Substitutions at the interface between a nanobody and a MepB family protein

The surface covered by the nanobody, on a MepB family protein from Leuconostoc mesenteroides, comprised largely nonpolar β-strands, an adjoining helix and several loops. All structures and binding outcomes described here were computed, not measured.

Target sequence: MAKKTPTKQGYFVVLWEKDDRGQNKPFDAYNSPELLVVCVIDNQQKGVFIFPKVLLVQQKILSSQQTQGKMAFRVYPDWVVELNKTAQRTQTWQKNYFVDLSTDQVDEDRFKRLLSKSNC

Starting nanobody: QVQLQESGGGLVQAGGSLRLSCTTSGLTFGISLGSWFRQAPGEEREFVGAIFEVVDRIDYADSVKGRFTISRDNAKNTFYLQMNSLKTEDTAVYYCAAGSRTRGGNGVIPLYWGQGTQVTVSS

Predicted structure:
């Protein structure tokens, strides 16, 4: 689950996990399914990002043969406003993968589109 | 190794009821996200509903609200789709999808899929 931090806008997503010795190792996205979900909860505001894995590789967030990925990244749900230029650019591409669950109105067309990109 | 298996599909007359089960294994921290989808022949996959434990929410597609209910039994590693007042347009292959958090605080939940179970509603 993405986490709020005191000094930066948006929500922090960790791309490492603890091994059996308590040390950080990179998240093994290589063997995971093609869709990766990030949940955000902030009081009454809730939502999920549904990311195709290949998108996160294209954004240089997950590792590829050509580039090293990151140990963490930030997500910016639509409700986060007054962002600096770098964060706005990130939010712009991320908004296409975000489903707001804060109310009972769910964008079913977006759910359908995101899931149609998975291989059944 | 995560595995999901749907069960409970079959043939039912319109107005009848069915309960589908999605039995999971390999989700070490239980079912954090459980969802149901359906696909009729020649159609795109359609969202039916989801239980998002992490955000404490259950959502349904408008076409099934009031007729379908999602529930979860953590002791059995299973979540369910109770389908009531079935209509012929509910005929489809139903798929479950689920994921859980991993140990160590990663923020990403991989979403795994079942194989599907056929539901056929006859008039």
């Amino acid at each position: 689950m993405a986490k709020k931090t005191p000094t930066k806008q948006g929500y922090f997503v960790v791309l490492w996990e603890k091994d059996d010795r308590g040390q950080n190792k990179p998240f093994d996205a290589y063997n995971s399914p093609e869709l990766l979900v990030v949940c955000v909860i902030d009081n009454q505001q809730k939502g999920v990002f549904i990311f195709p894995k290949v998108l996160l590789v294209q954004q240089k967030i997950l590792s590829s043969q050509q580039t090293q990925g990151k140990m963490a990244f930030r997500v910016y749900p639509d409700w986060v406003v007054e962002l600096n230029k770098t964060a706005q650019r990130t939010q712009t591409w991320q908004k296409n993968y975000f489903v707001d669950l804060s109310t009972d109105q769910v964008d079913e067309d977006r759910f359908k589109r995101l899931l149609s990109k998975s291989n059944c | 190794q995560v595995q999901l298996q749907e069960s409970g599909g079959g043939l039912v007359q319109a107005g009848g009821s069915l309960r589908l089960s999605c039995t999971t294994s390999g989700l070490t921290f239980g079912i954090s996200l459980g969802s149901w989808f359906r696909q009729a022949p020649g159609e795109e996959r359609e969202f039916v509903g989801a239980i998002f434990e992490v955000v404490d929410r259950i959502d349904y597609a408008d076409s099934v609200k009031g007729r379908f209910t999602i529930s979860r039994d953590n002791a059995k590693n299973t979540f369910y789709l109770q389908m009531n007042s079935l209509k012929t347009e509910d005929t489809a292959v139903y798929y479950c999808a689920a994921g859980s958090r991993t140990r160590g605080g990663n923020g990403v939940i991989p979403l795994y899929w079942g194989q599907g179970t056929q539901v056929t509603v006859s008039s």

Residues are numbered sequentially along each chain, without an antibody numbering scheme. Initially, the nanobody's CDR3 loop hydrogen-bonded to the target's backbone at Val14, Leu35 and Val37, while CDR2 and the framework lay against target Val48, Phe111 and Leu115. Each trial altered the nanobody and was compared with the working design, the best obtained up to that point.

1. Asn106→Lys and Pro110→Gly altered CDR3, where asparagine had touched target Phe27 and proline had rested against target Phe27, Ser32, Pro33 and Leu36. The modelled interface deteriorated. Lys106 reached target Met1, but Gly110 only grazed the surface, suggesting that the proline ring's packing and rigidity were missed.

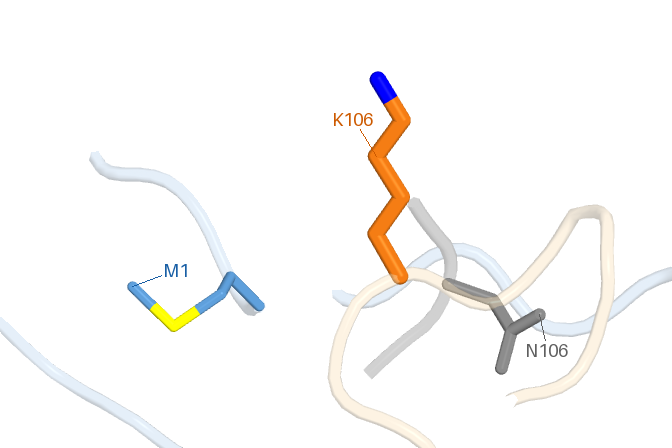
Asn106→Lys near target Met1, with the old binder overlaid on the new pose (old side chain gray, new orange, target blue). Throughout, dashed lines are the polar contacts of just the one model drawn; the discussion ignores those that don't recur across predictions.

2. Phe52→Trp and Val54→Tyr in CDR2 accompanied Thr102→Ile in CDR3. On the target, Phe52 had contacted Val48 and Phe111, Val54 had contacted Met1 and Cys39, and Thr102 had brushed Glu17. The variant was a better predicted binder and became the working design. Trp52 kept both partners, Tyr54 kept Cys39, and Ile102 packed against target Glu17 and Phe27, plausibly burying more nonpolar surface.

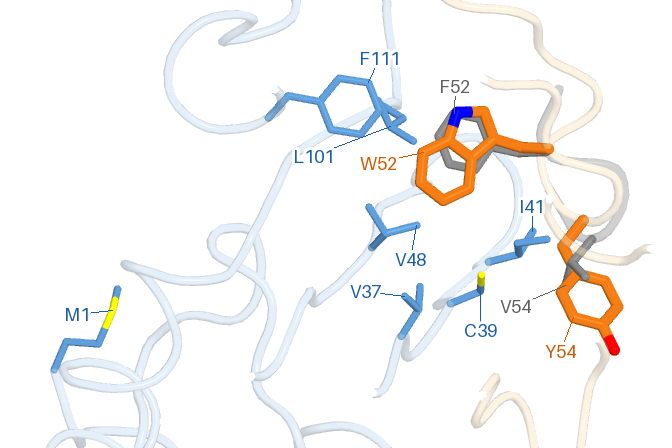
Phe52→Trp and Val54→Tyr among target Val48, Phe111, Met1 and Cys39.

3. Trp52→Phe, Glu53→Trp and Asp56→Gly all fell in CDR2; only Trp52 had made steady contacts, with target Val48 and Phe111. The predicted effect was strongly negative. The pose shifted, none of the new residues engaged the target, and framework Phe47 lost target Phe111. The combination may have reshaped the loop.

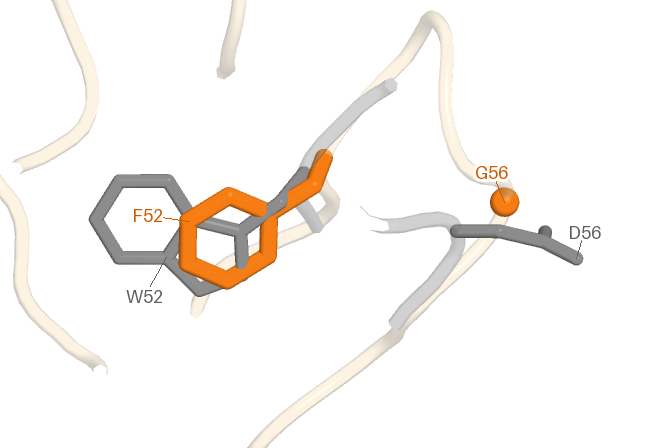
Trp52→Phe and Asp56→Gly, with the old binder overlaid and no target residue near enough to draw.

4. Asp59→Gly in CDR2 joined Ile102→Leu and Tyr112→Phe in CDR3. The original residues had, respectively, grazed target Leu101, contacted target Glu17 and Phe27, and touched target Pro33. The variant scored below the working design. Phe112 retained Pro33, but Leu102 lost Glu17 and Gly59 made no steady contact. Small packing losses may have accumulated.

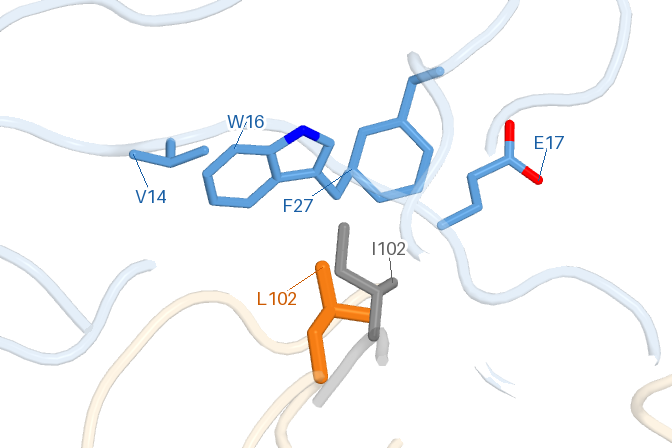
Ile102→Leu beside target Glu17 and Phe27.

5. Ser32→Ala in CDR1, Trp52→Phe and Asp56→Gly in CDR2, and Arg101→Pro in CDR3 were combined. Only Trp52 had engaged the target, at Val48 and Phe111. The modelled interface improved, and all four were carried forward. Phe52 added target Leu101, and the nanobody's Arg103 formed a salt bridge with target Asp20. The other new residues made no steady contact, so any contribution was probably through loop shape.

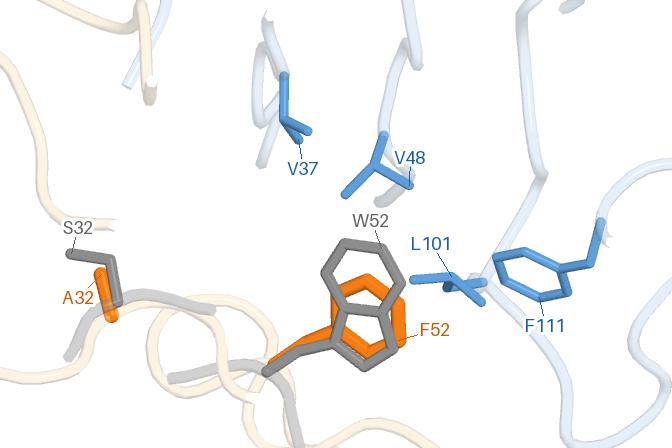
Trp52→Phe and Ser32→Ala, with target Val37, Val48, Leu101 and Phe111.

6. CDR3 received Arg103→Asn, Gly105→Asp, Ile109→Val and Leu111→Lys. Arg103 had engaged target Lys18 and Asp20, and Gly105 had skimmed target Val14 and Trp16. Ile109 and Leu111 had packed against target Val37 and Leu35, respectively, and hydrogen-bonded to their backbones. This was a much poorer predicted binder, with no reliable pose. Removing a salt bridge and placing charge beside a nonpolar strand were both plausible causes.

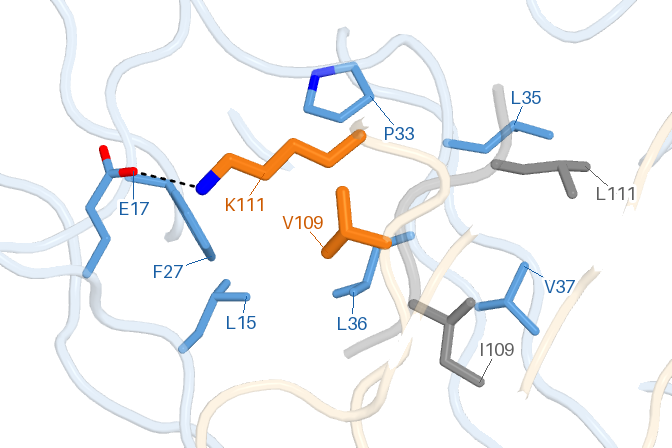
Ile109→Val and Leu111→Lys near target Leu35, Leu36 and Val37.

7. Arg103→Tyr and Gly107→Tyr replaced the CDR3 arginine that engaged target Lys18 and Asp20, and a glycine lying loosely near target Met1, Ala2 and Val37 to Cys39. The predicted effect was negative. Tyr103 met target Trp16 and Tyr107 met Met1 and Cys39, but the salt bridge disappeared and the nanobody's Asn106 lost target Lys3 and Phe12. The new packing apparently did not compensate.

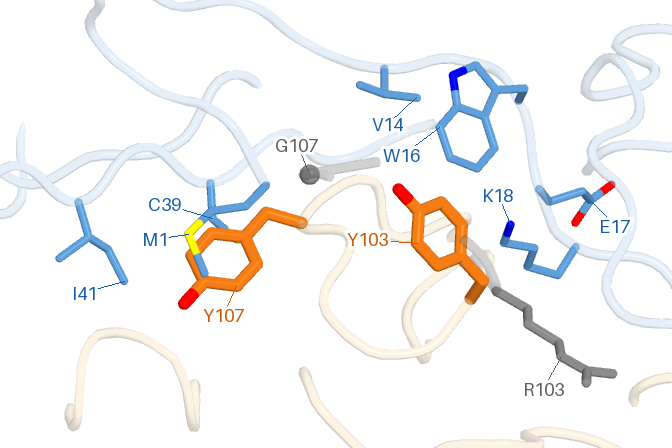
Gly107→Tyr and Arg103→Tyr near target Met1, Trp16, Lys18 and Cys39.

8. Arg57→Phe in CDR2 was paired with Asn106→Ser in CDR3. Arginine had hydrogen-bonded to the target backbone at Leu101 and Thr103; asparagine had engaged target Met1 to Lys3 and Phe12 to Val14. Predicted binding was essentially unchanged, and the working design stood. Phe57 packed against target Leu101, Val106 and Phe111, while Ser106 kept hydrogen bonds to Met1 and Val14. Added hydrophobic contact may have offset lost polar bonds.

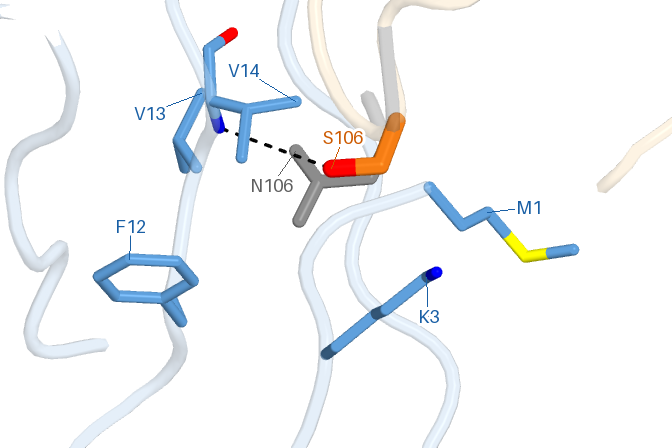
Asn106→Ser beside target Met1, Lys3, Phe12 and Val14.

9. Arg103→Gly, Asn106→Gly, Val108→Ser and Pro110→Gly shortened CDR3 side chains. On the target, Arg103 had engaged Lys18 and Asp20, Asn106 the N-terminus and Phe12 to Val14, Val108 Leu36, and Pro110 Phe27, Pro33 and Leu36. The modelled interface deteriorated. Gly106 still bonded to target Met1 and Ser108 touched target Leu15, but most of the old contacts vanished. The glycines probably also loosened the loop.

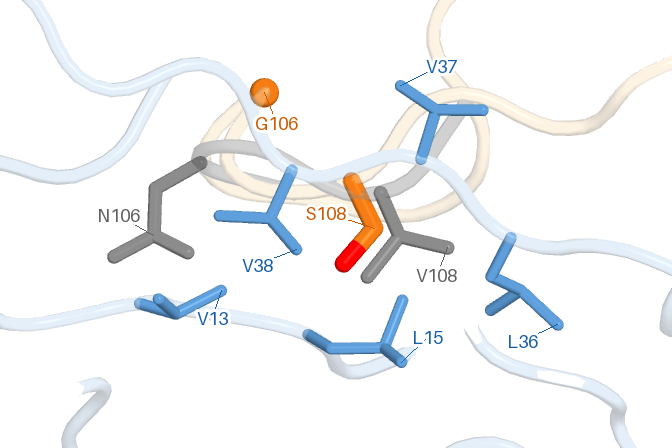
Asn106→Gly and Val108→Ser near target Val13, Leu15 and Leu36, with the old binder overlaid.

10. Phe52→Ser and Val55→Ile in CDR2 came with Gly104→Leu and Tyr112→Pro in CDR3. Phe52 had covered target Val48, Leu101 and Phe111, and Val55 target Ile41, Lys46 and Leu101. Gly104 had grazed target Trp16 and Lys18, and Tyr112 had touched target Pro33. The variant scored far below the working design and could not be placed with confidence. Serine probably left the hydrophobic patch uncovered, although proline could also have distorted CDR3.

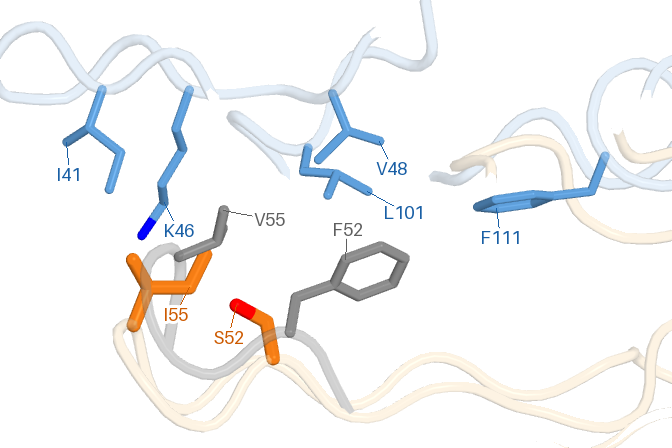
Val55→Ile and Phe52→Ser overlaid on the earlier pose, near target Ile41, Lys46, Val48 and Phe111.

11. Tyr54→Val and Ile102→Thr restored starting residues in CDR2 and CDR3. Tyrosine had only brushed target Ile41, whereas isoleucine had contacted target Glu17 and Phe27. The predicted effect was large and negative. Val54 reached target Met1 and Cys39, and Thr102 kept both partners, although the nanobody's Asn106 lost target Phe12 and Val13. These contacts hardly explained so large a decline, but at least one of the replaced residues appeared to matter.

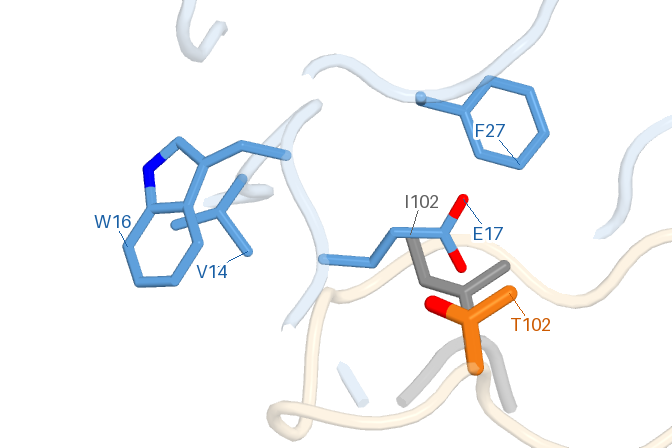
Ile102→Thr beside target Glu17 and Phe27.

12. Leu33→Arg, Phe52→Gly, Gly107→Leu and Leu111→Ala spanned all three CDRs. On the target, Leu33 had touched Val37; Phe52 Val48, Leu101 and Phe111; and Leu111 Leu35. Gly107 had lain loosely near the target's N-terminus and Val37 to Cys39. The modelled interface deteriorated severely, leaving no credible pose. Stripping hydrophobic side chains while introducing charge beside Val37 probably undermined several anchors together.

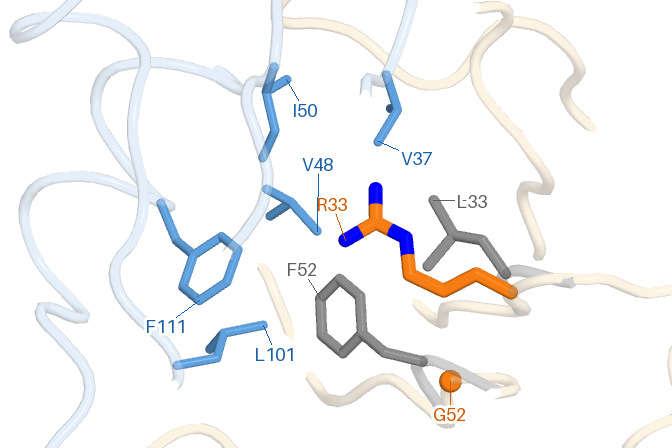
Leu33→Arg and Phe52→Gly overlaid on the earlier pose, near target Val37, Val48 and Phe111.

13. Gly107→Ser and Leu111→Asp replaced the CDR3 glycine skimming the target's N-terminus and Val37 to Cys39, and the leucine paired with target Leu35. A poorer predicted binder resulted. Ser107 hydrogen-bonded to target Ala2 and Cys39, and Asp111 kept both its backbone bond and its packing with Leu35, but the pose shifted. A carboxylate beside that nonpolar residue may have been costly to desolvate.

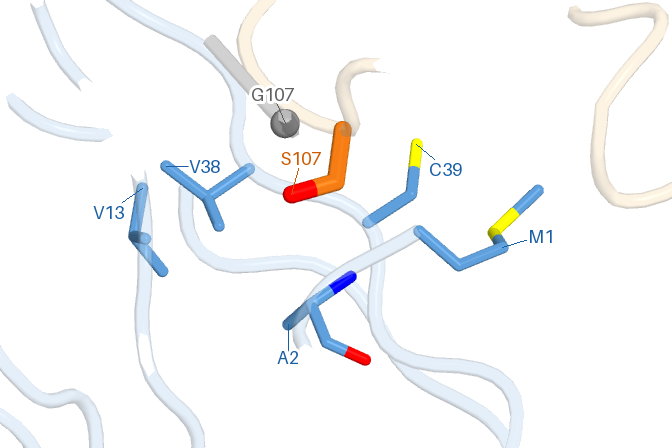
Gly107→Ser near target Met1, Ala2 and Cys39.

14. Arg57→Glu and Gly107→Asn altered CDR2 and CDR3. Arginine had hydrogen-bonded to the backbone of target Leu101 and Thr103, while glycine had lain lightly against the target's N-terminus and Val37 to Cys39. The predicted effect was sharply negative, and no dependable pose emerged. Glutamate could neither donate arginine's hydrogen bonds nor supply the packing seen with phenylalanine, and asparagine may have constrained CDR3.

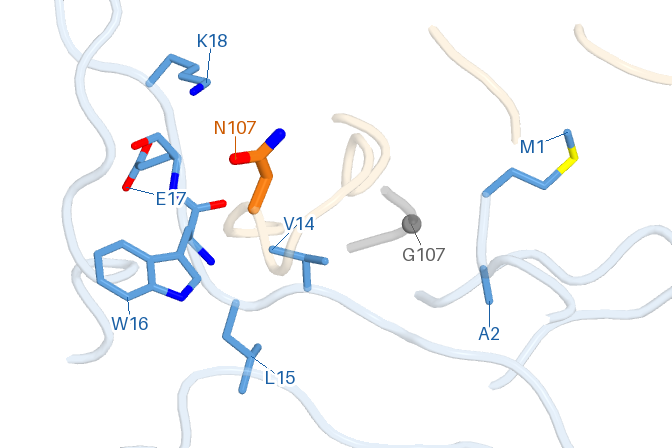
Gly107→Asn overlaid on the earlier pose, near target Met1, Ala2 and Val14.

15. Glu53→Trp replaced a CDR2 residue without steady contacts, and Gly104→Ser a CDR3 residue grazing target Trp16 and Lys18. The variant scored above the working design and succeeded it. Neither new residue steadily touched the target, suggesting an indirect effect; elsewhere, the nanobody's Arg45 and Val55 gained target Cys120 and Cys39, respectively. All the substitutions of trial 3 were now present, so their effect evidently depended on the surrounding sequence.

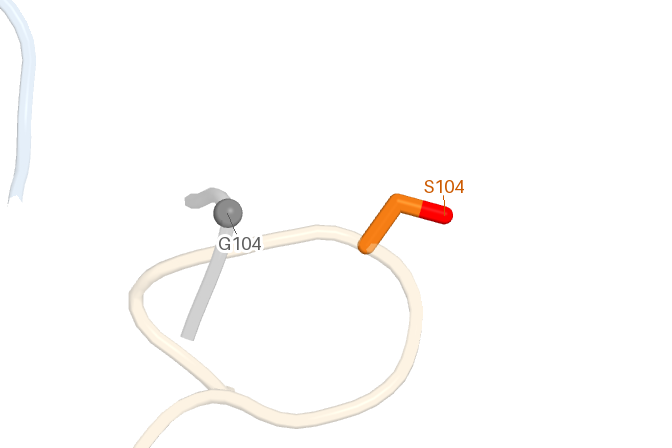
Gly104→Ser, with the old binder overlaid and no target residue near enough to draw.

16. Leu33→Trp, Tyr54→Phe, Gly105→Ala and Leu111→Trp involved all three CDRs. The leucines had packed against target Val37 and Leu35, respectively, Tyr54 had brushed target Ile41, and Gly105 had hydrogen-bonded to target Met1. The modelled interface deteriorated markedly. In a different pose, the new aromatics all found contacts, but the backbone bonds from positions 105 and 111 were gone. The bulky tryptophans may have displaced the original strand pairing.

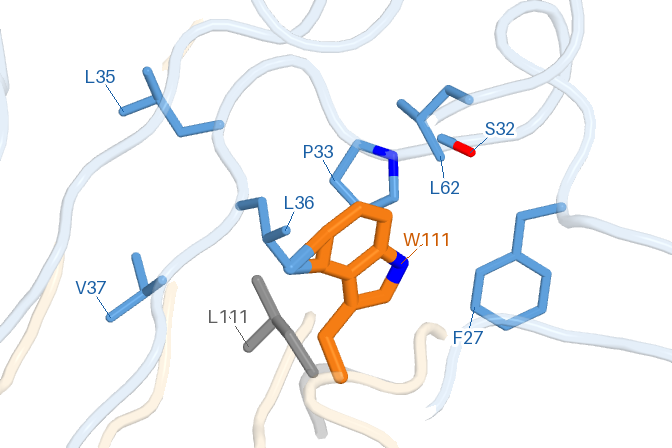
Leu111→Trp near target Ser32, Pro33, Leu35 and Leu36, with the old binder overlaid.

17. Phe52→Val and Val55→Glu in CDR2 joined Val108→Trp and Leu111→Phe in CDR3. On the target, Phe52 had contacted Val48, Phe111 and Leu115; Val55 Cys39 and Lys46; Val108 Leu15 and Val38; and Leu111 Leu35. The outcome was a far poorer predicted binder with no trustworthy pose. Reduced hydrophobic cover in CDR2 and crowding in CDR3 could each have contributed.

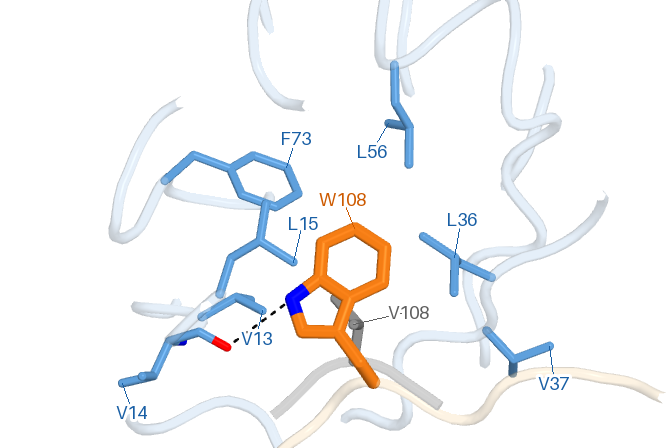
Val108→Trp among target Val13, Leu15, Leu36 and Phe73.

18. Val55→Lys in CDR2 accompanied Gly105→Arg and Gly107→Leu in CDR3. Val55 had engaged target Cys39 and Lys46, Gly105 had bonded to target Met1, and Gly107 had grazed target Met1, Val13 and Val14. The variant scored far below the working design. Leu107 formed a backbone bond with Cys39, but neither basic residue held a steady contact, possibly owing to repulsion from target Lys46 and Lys3.

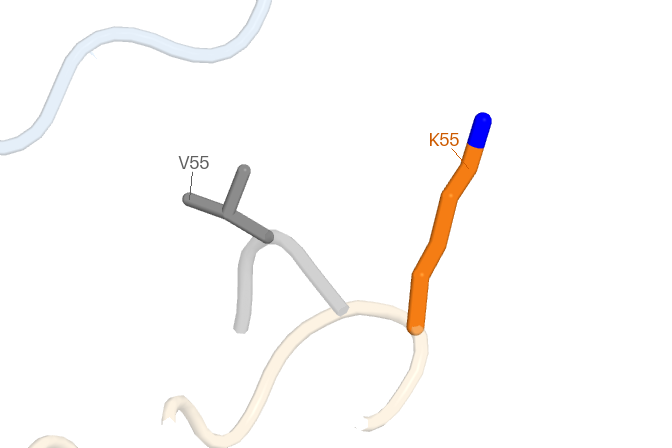
Val55→Lys, with the old binder overlaid and no target residue near enough to draw.

The best design overall came from trial 15. It was a far better predicted binder than the start, had a confidently modelled interface, and carried Ser32→Ala, Glu53→Trp, Val54→Tyr, Asp56→Gly, Arg101→Pro, Thr102→Ile and Gly104→Ser.

Final nanobody: QVQLQESGGGLVQAGGSLRLSCTTSGLTFGIALGSWFRQAPGEEREFVGAIFWYVGRIDYADSVKGRFTISRDNAKNTFYLQMNSLKTEDTAVYYCAAGSPIRSGNGVIPLYWGQGTQVTVSS

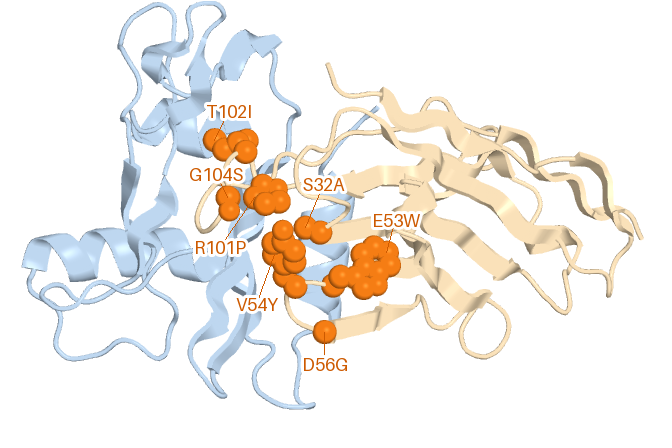
The final complex, with the target pale blue, the nanobody pale orange and side chains differing from the start as orange spheres.

Because substitutions were always combined, preferences at single positions remained inferences. The predictions favored a CDR3 paired with the target's strands: Ile109 and Leu111 against target Val37 and Leu35, compact Val108 against target Leu15 and Val38, Pro110 against target Phe27, Pro33 and Leu36, and a small polar residue at 106 bonding to target Met1 and Val14. They also favored the combination of Tyr54 with Ile102, the latter against target Phe27. In CDR2, the preference was for an aromatic residue at 52 over target Val48 and Phe111, valine at 55 beside target Cys39 and Lys46, and arginine or possibly phenylalanine at 57 against target Leu101, while framework Phe37 and Phe47 covered the target's helix. The predictions argued against shrinking position 52, placing charge at 33, 55 or 111, making 57 acidic, enlarging 108 or 111, and replacing Pro110 or the glycines at 105 and 107.